# Side-chain preferences at an antibody interface with a DUF3892 protein

On the DUF3892 domain-containing protein from Algoriphagus, the binder covers a surface formed by an acidic helix, neighbouring strands bearing aromatic and acidic side chains, and adjoining loops. All structures and binding effects described here are computed, and none has been measured.

Target sequence, possibly a single domain of the protein: MERFRIFFVKKTTKGPSEGDITHVGGINELGEKWSISIDEAIEGINAGIWEFYLLENFEEIPVNICTLNASETFLTAKGQGYLHNLLEDLPECDLAFQL

Starting antibody Fv: VH: EVQLVESGGGLVQPGGSLRLSCAASGFYFTIYDMNWVRQAPGKGLEWVGQIRSFLGGSTTHYAESVKGRFTISRDDSKNSLYLQMNSLKTEDTAVYYCARDLTRSLKENYWGQGTTVTVSS VL: DIVMTQTPLSLSVTPGQPASISCKSSQSLVDSDGNNKLNWVLQKPGQSPQRLIYEASNRSSGVPDRFSGSGSGTDFTLKISRVEAEDVGVYYCMQTLGLVTFGQGTKLEIK

Co-folded model of the target and the binder:
């Protein structure tokens, strides 16, 4: 099982789902940017292909699948002492690479 | 339903070239490593090579017997895997299978039905 | 390359009796996480290959429990507790620690 760090997200920009995370992304070992949909990420987690994490205060925070309602499934990263999904704090793709 | 369908096999002369395709459906192709495996008539299985998913850098690895002559590529927008075979030898005569992700310990494993390549004068 | 050696290369078994196939690798198949990167693959007559066992002992989805794998390091065994007519075909061990290599195959037939 490979472990990948998530560096950035993509979010819906318009409509009733505005702000919903649609993709997660990072940098592969060749320095190339990658981006996958939430559904692709979930399939890979369930299949045992990979696991994801993000860094907060130099600590690895695991990314988990969360089922809110019977049909709503999404990715979460819950840090100790945090009330919100830490994935929401990641920069969007273009901003992550401008800094 | 997961499907892998190979195509592009046929008769070719030694020294010739041929390109095989594998069309994938029923799963998110972009996240899987993909493999080519061949079987000469009456012989055992021989791994040809792999191409890693985009997250793995789409790096390729080849068996020594084909290195330098064969090139694996993928087009994630078309859910397709390719094998370009150059400088073909009679020893390359085989049924060629594409296989989803042989190297990771996944609970499910899928192979195509194969396409036949015959290299003969 | 890691060389995989299977024995026997051919088996003829009376229905209902057990069968056992040995696979030896030229080097240890234990990865950095302690997992044995050894698989068993069956090719039934006229069909594509299908994996039976992964990481030496885990059955793939839909594989009957009469199939079991064991061993570690360099020595591995596939056992079929009661052979059935549908089990005929060629069995391969396949290592995935390095560049993928297969054993020579073991042809299983019914007497």
């Amino acid at each position: 099982m490979e472990r990948f760090r998530i560096f950035f997200v993509k979010k819906t920009t318009k409509g009733p789902s505005e702000g919903d995370i649609t993709h997660v992304g990072g940098i592969n070992e060749l320095g190339e940017k990658w981006s996958i949909s939430i559904d692709e990420a979930i399939e890979g987690i369930n299949a045992g292909i990979w696991e994801f994490y993000l860094l907060e205060n130099f600590e690895e925070i695991p990314v988990n699948i969360c089922t809110l309602n019977a049909s709503e499934t999404f990715l979460t990263a819950k840090g100790q002492g945090y009330l919100h999904n830490l994935l929401e704090d990641l920069p969007e793709c273009d901003l992550a690479f401008q800094l | 339903e997961v499907q892998l369908v190979e195509s592009g096999g046929g008769l070719v002369q030694p020294g010739g070239s041929l390109r095989l395709s594998c069309a994938a459906s029923g799963f998110y192709f972009t996240i899987y490593d993909m493999n080519w495996v061949r079987q000469a008539p009456g012989k055992g299985l021989e791994w040809v090579g792999q191409i890693r998913s985009f997250l793995g850098g789409s790096t390729t690895h080849y068996a020594e017997s084909v290195k330098g002559r064969f090139t694996i590529s993928r087009d994630d927008s078309k859910n397709s895997l390719y094998l370009q075979m150059n400088s073909l030898k009679t020893e390359d005569t085989a049924v060629y299978y594409c296989a989803r992700d042989l190297t990771r310990s996944l609970k499910e494993n899928y192979w195509g039905q194969g396409t036949t390549v015959t290299v003969s004068s | 390359d890691i060389v995989m050696t299977q024995t026997p290369l051919s088996l003829s078994v009376t229905p209902g009796q057990p069968a056992s196939i040995s696979c030896k690798s030229s080097q240890s198949l234990v990865d950095s996480d302690g997992n044995n990167k050894l698989n068993w693959v069956l090719q039934k007559p006229g069909q594509s290959p299908q994996r039976l066992i992964y990481e030496a002992s885990n059955r793939s989805s839909g594989v009957p429990d009469r199939f079991s794998g064991s061993g570690s390091g360099t020595d591995f065994t596939l056992k079929i507790s009661r052979v059935e007519a549908e089990d005929v075909g060629v069995y391969y061990c396949m290592q995935t620690l390095g560049l993928v290599t297969f054993g020579q195959g073991t042809k299983l037939e019914i007497k």

Numbering is sequential along each chain. Binder residues carry a chain label, VH or VL, and unlabelled residues belong to the target. The starting contacts come from VH: CDR-H1 lies along the helix, CDR-H2 covers the strands, and CDR-H3 reaches E2 and I49. Each candidate is made from, and compared with, the best design so far, called the working design.

## The CDR-H3 loop

Compared with the starting design, the candidate carrying VH R104K shows a predicted gain in affinity and becomes the working design. Lysine keeps the arginine's salt bridge to E2 and its contact with I49, and also rests against E2. This closer fit may outweigh a new, unfavourable approach of VH D33 to the same glutamate.

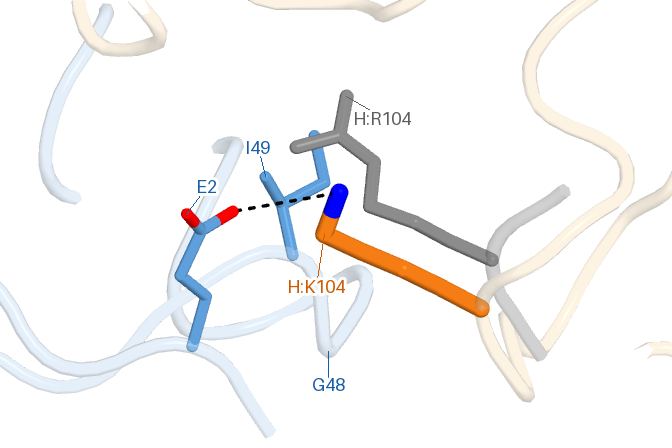
VH R104K beside target E2, G48 and I49, with the old side chain in gray, the new one in orange and target residues in blue. Dashes in these pictures mark polar contacts in a single prediction; the discussion ignores those that don't recur across predictions.

VH N109G is predicted to be on par with the working design and is not kept. Neither residue makes a lasting contact with the target. Elsewhere, VH Y28 gains a backbone hydrogen bond to E43 while VH L106 leaves G48 and I49, effects that may cancel.

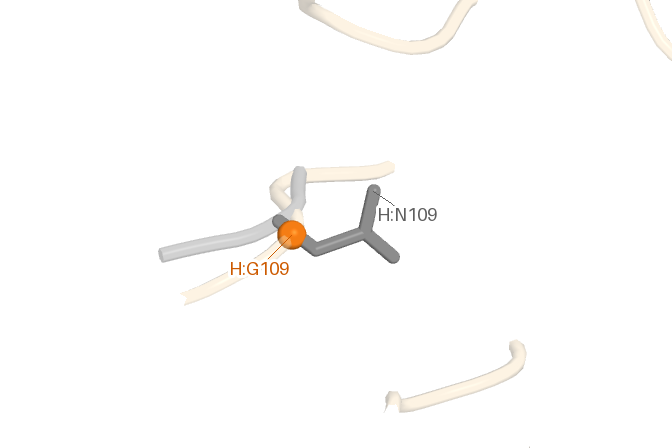
VH N109G, with no target residue near enough to draw.

## CDR-H1 on the helix and CDR-H2 on the strands

VH Y28R yields a binder expected to grip the target less firmly. Like tyrosine, arginine lies against D39, E40 and E43, and it adds a salt bridge to E43. However, VH Y32 loses its hydrogen bond to that glutamate, suggesting that the new charge pair displaces a more useful interaction.

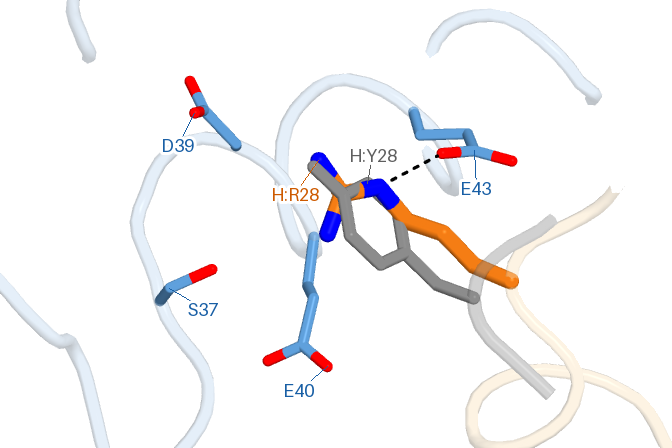
VH Y28R beside target S37, D39, E40 and E43.

With VH G57E, the modelled hold loosens greatly. Glycine only grazes N28 and L30, and the glutamate variant cannot be placed reliably on the target. Repulsion from nearby E29 is one possible cause.

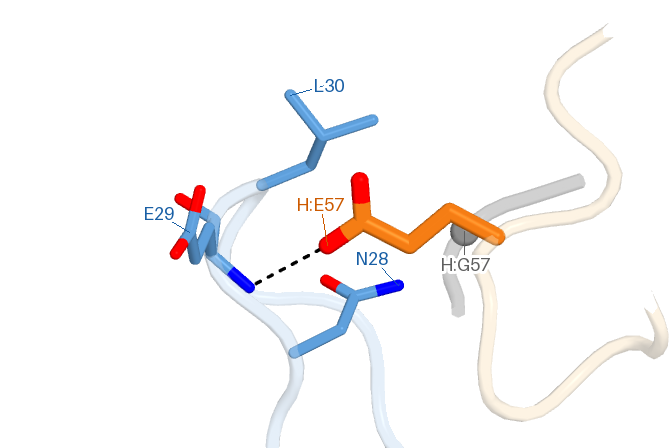
VH G57E beside target N28, E29 and L30.

Relative to the working design, VH T59N brings a predicted loss of affinity. Threonine's faint contact with E29 disappears, as does the backbone hydrogen bond between VH F54 and N28. Threonine may therefore help to position the loop.

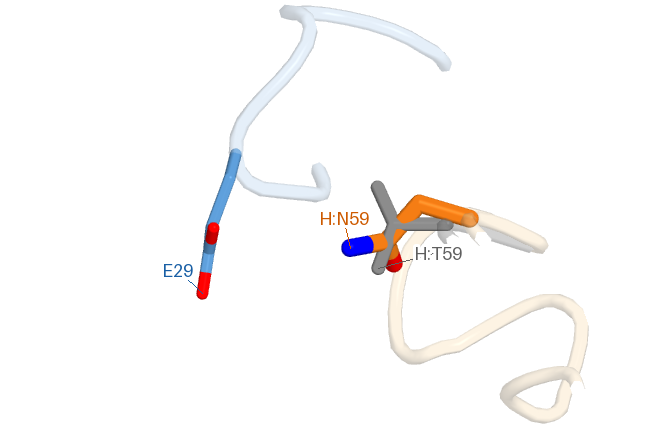
VH T59N beside target E29.

VH Y32L is computed to be a far poorer binder. Tyrosine donates a hydrogen bond to E43 and leans on I49, whereas the leucine variant has no dependable binding pose. Leucine is hydrophobic but lacks both the ring and the hydroxyl that probably suit this mixed site.

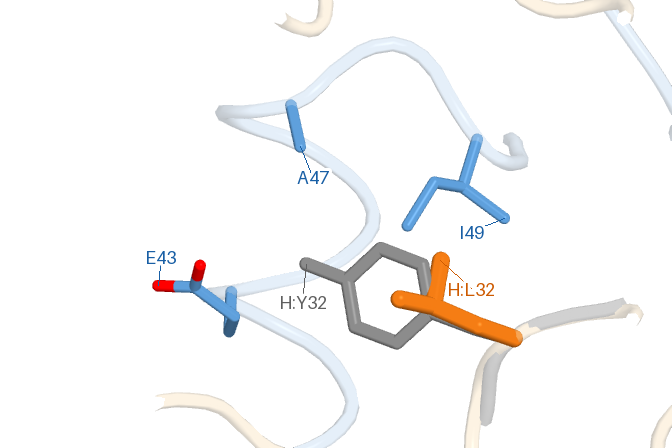
VH Y32L beside target E43, A47 and I49.

Together, VH Y32R, R52P and L55E give a far weaker predicted grip, and the modelled complex becomes uncertain. They remove the tyrosine bonded to E43, the arginine paired with E2, and the leucine nestled among F4, W34, W50 and F52. Burying a carboxylate among aromatic rings is generally costly, but no single change can be blamed.

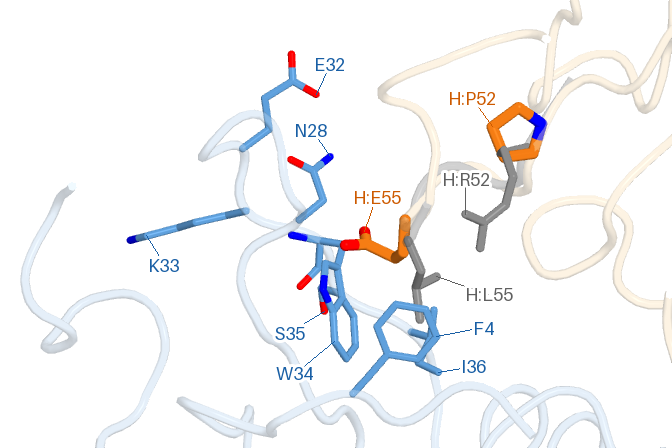
VH L55E and R52P, laid onto the earlier design's pose, with target residues including F4, N28, W34 and I36.

## The rim of the interface

With VH E108D, the hold is expected to stay about the same, and the change is not kept. Neither acid engages the target steadily. VH Y28 gains a backbone hydrogen bond to E43 and VH L106 meets A47, without evident benefit.

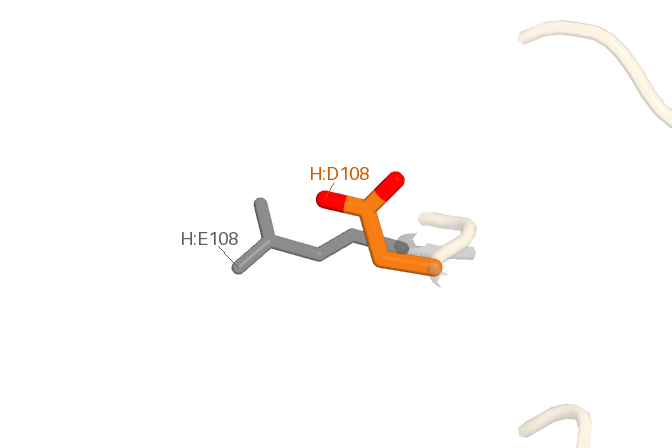
VH E108D, with no target residue within drawing distance.

The candidate carrying VH G57L shows essentially no change in predicted affinity, so the working design stands. Leucine settles against N28, E29 and L30, where glycine makes little contact. Other contacts are traded, with losses including the VH F54 bond to N28 and the VH L55 contact with F52. Since leucine is tolerated, the penalty for glutamate here probably reflects charge more than bulk.

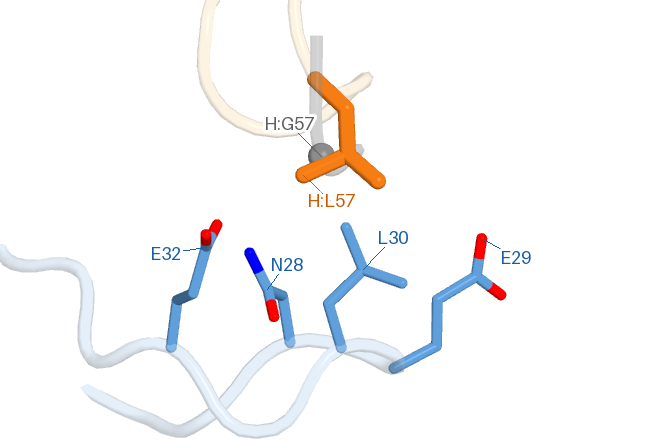
VH G57L beside target N28, E29, L30 and E32.

## The face of the acidic helix

VH Y32K is predicted to bind far more poorly, and no reliable pose emerges. Lysine could in principle pair with E43, yet it replaces tyrosine no more successfully than leucine does. The position appears to need a ring and a hydrogen-bond donor in one side chain.

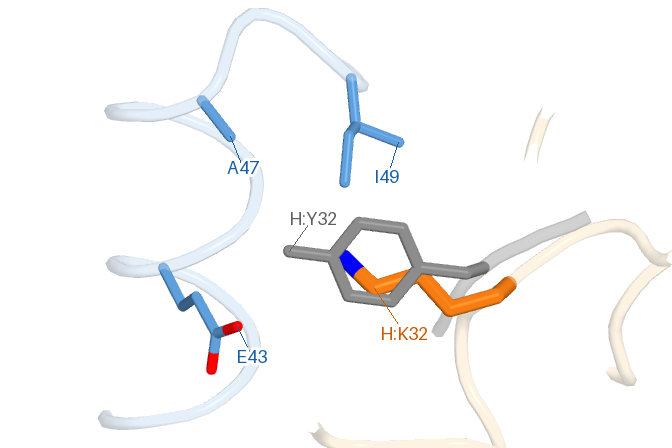
VH Y32K beside target E43, A47 and I49.

VH Y28E yields a binder modelled to grip far less firmly, with no well-defined placement. It puts a negative charge where tyrosine lies across D39, E40 and E43, making repulsion a likely cause. The smaller loss with arginine suggests that charge matters here but does not replace the tyrosine's fit.

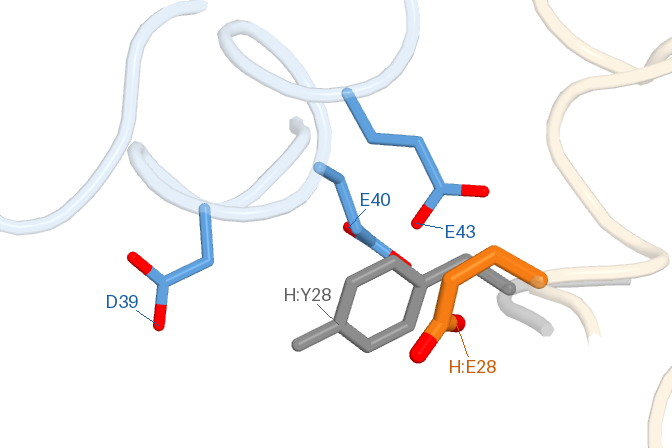
VH Y28E beside target D39, E40 and E43.

With VH I31V, the predicted hold tightens, and the change is carried forward. Valine touches E40, E43, I49 and W50, just as isoleucine does. VH Y28 gains a hydrogen bond to D39, VH Y32 shifts its packing from I49 to E43, and VH D33 no longer crowds E2, although the VH F54 bond to N28 is lost. The smaller side chain may let CDR-H1 sit more comfortably on the helix.

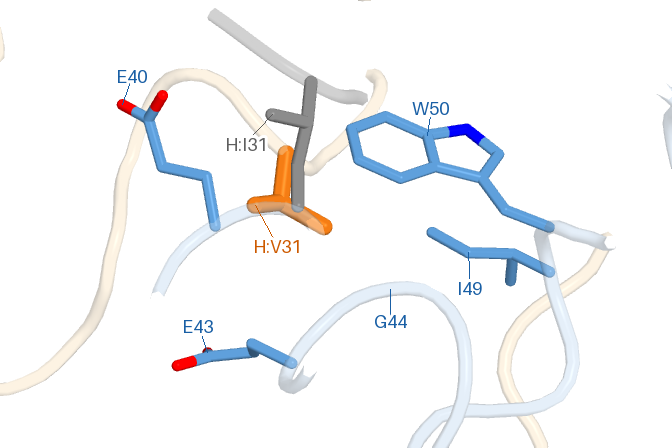
VH I31V beside target E40, E43, G44, I49 and W50.

## The aromatic patch and its surroundings

Against the new working design, the candidate carrying VH F27W, L55D and D101P shows a large predicted loss of affinity, and its pose is unresolved. Beforehand, VH F27 and VH D101 only brush E43 and I49 respectively, while VH L55 occupies the aromatic patch. Aspartate is a poor chemical match for that patch, but the tryptophan or proline could also distort a loop.

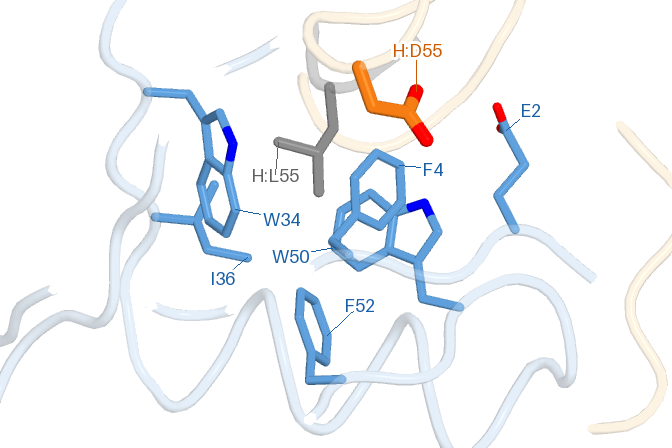
VH L55D, laid onto the earlier design's pose, with target E2, F4, W34, I36, W50 and F52.

VH S53T is expected to be a better binder and joins the working design. Threonine, like serine, only skims W50. Elsewhere, VH Y32 regains I49 and VH F54 recovers its bond to N28, though VH D33 again approaches E2. The benefit seems indirect, perhaps because the branched side chain steadies CDR-H2.

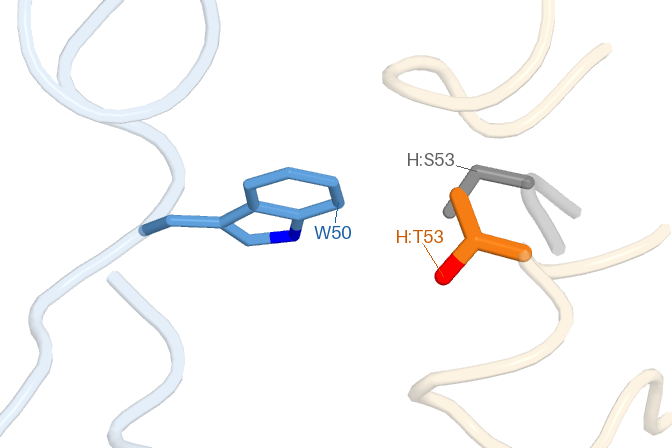
VH S53T beside target W50.

Combining VH V31F, L55I and L106R yields a much weaker computed grip. Phenylalanine loses valine's contacts with E43 and I49, isoleucine loses leucine's with I36 and F52, and arginine gives up a backbone hydrogen bond with A47 for a glancing contact with G48. The binder shifts, parting VH Y28 from D39 and E40 and breaking the VH T30 bond to E40. Poor shape matching is plausible, although the individual effects cannot be separated.

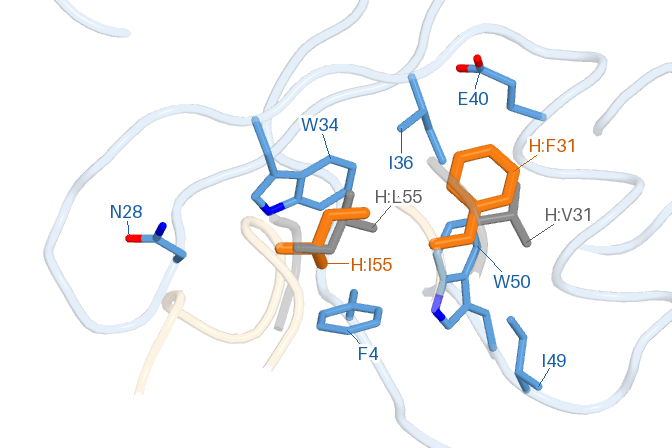
VH L55I and V31F with target residues including F4, W34, I36, E40, I49 and W50.

With VH F54K, G56E and K104R together, the modelled hold tightens, and all three are kept. Lysine preserves phenylalanine's contact with W34 and backbone bond to N28, and adds a hydrogen bond to the S35 backbone. Glutamate rests on F4, which glycine scarcely reaches, but lies near the like-charged E2. The restored VH R104 keeps the salt bridge to E2 and the packing against E2 and I49.

Elsewhere, VH T30 and VH T53 now press against E40 and W50 respectively, VH D33 clears E2, and VH R52 loses its salt bridge. The added bonding and packing may outweigh the electrostatic costs, but the gain belongs to the combination and does not show that arginine alone is preferable at VH position 104.

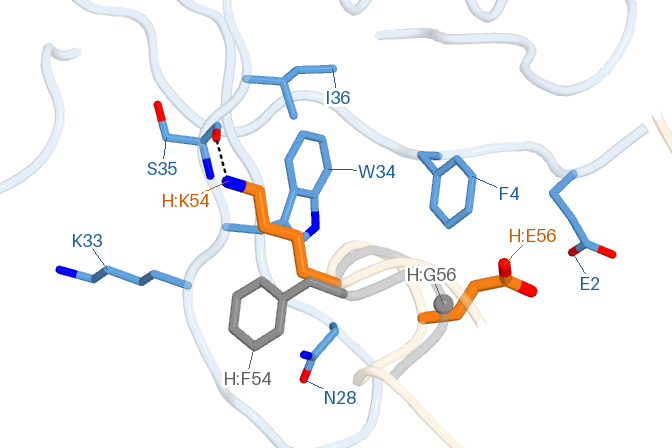
VH F54K and G56E with target residues including E2, F4, N28, W34 and S35.

## The interface as a whole

This last candidate is the best overall. It differs from the start by VH I31V, S53T, F54K and G56E, has a confidently modelled interface, and is predicted to bind far better.

Final sequence: VH: EVQLVESGGGLVQPGGSLRLSCAASGFYFTVYDMNWVRQAPGKGLEWVGQIRTKLEGSTTHYAESVKGRFTISRDDSKNSLYLQMNSLKTEDTAVYYCARDLTRSLKENYWGQGTTVTVSS VL: DIVMTQTPLSLSVTPGQPASISCKSSQSLVDSDGNNKLNWVLQKPGQSPQRLIYEASNRSSGVPDRFSGSGSGTDFTLKISRVEAEDVGVYYCMQTLGLVTFGQGTKLEIK

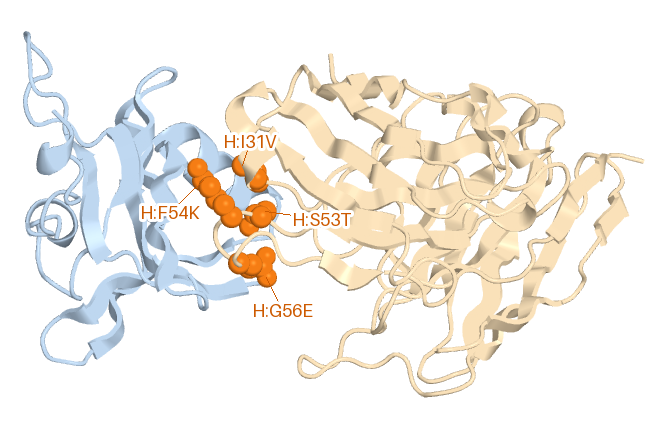
The final complex, with the target in pale blue, the binder in pale orange and side chains that differ from the start as orange spheres.

Along the target's acidic helix, the predictions favour neutral side chains that pack and form hydrogen bonds: VH Y28 across the acids, VH T30 bonded to E40, a compact VH V31, and VH Y32 spanning E43 and I49. On the strands, they favour VH L55 in the aromatic patch, although its replacements occur only alongside other changes. Threonine is preferred at VH positions 53 and 59, and VH K54 and VH E56 are supported as part of a combination with VH R104. In CDR-H3, either lysine or arginine at VH position 104 supplies a positive partner for E2.

The predictions argue against replacing either contacting CDR-H1 tyrosine, even with a positive residue, and against glutamate at VH positions 28 and 57. With less certainty, they also discourage an acid at VH position 55 and a bulky ring at VH position 31.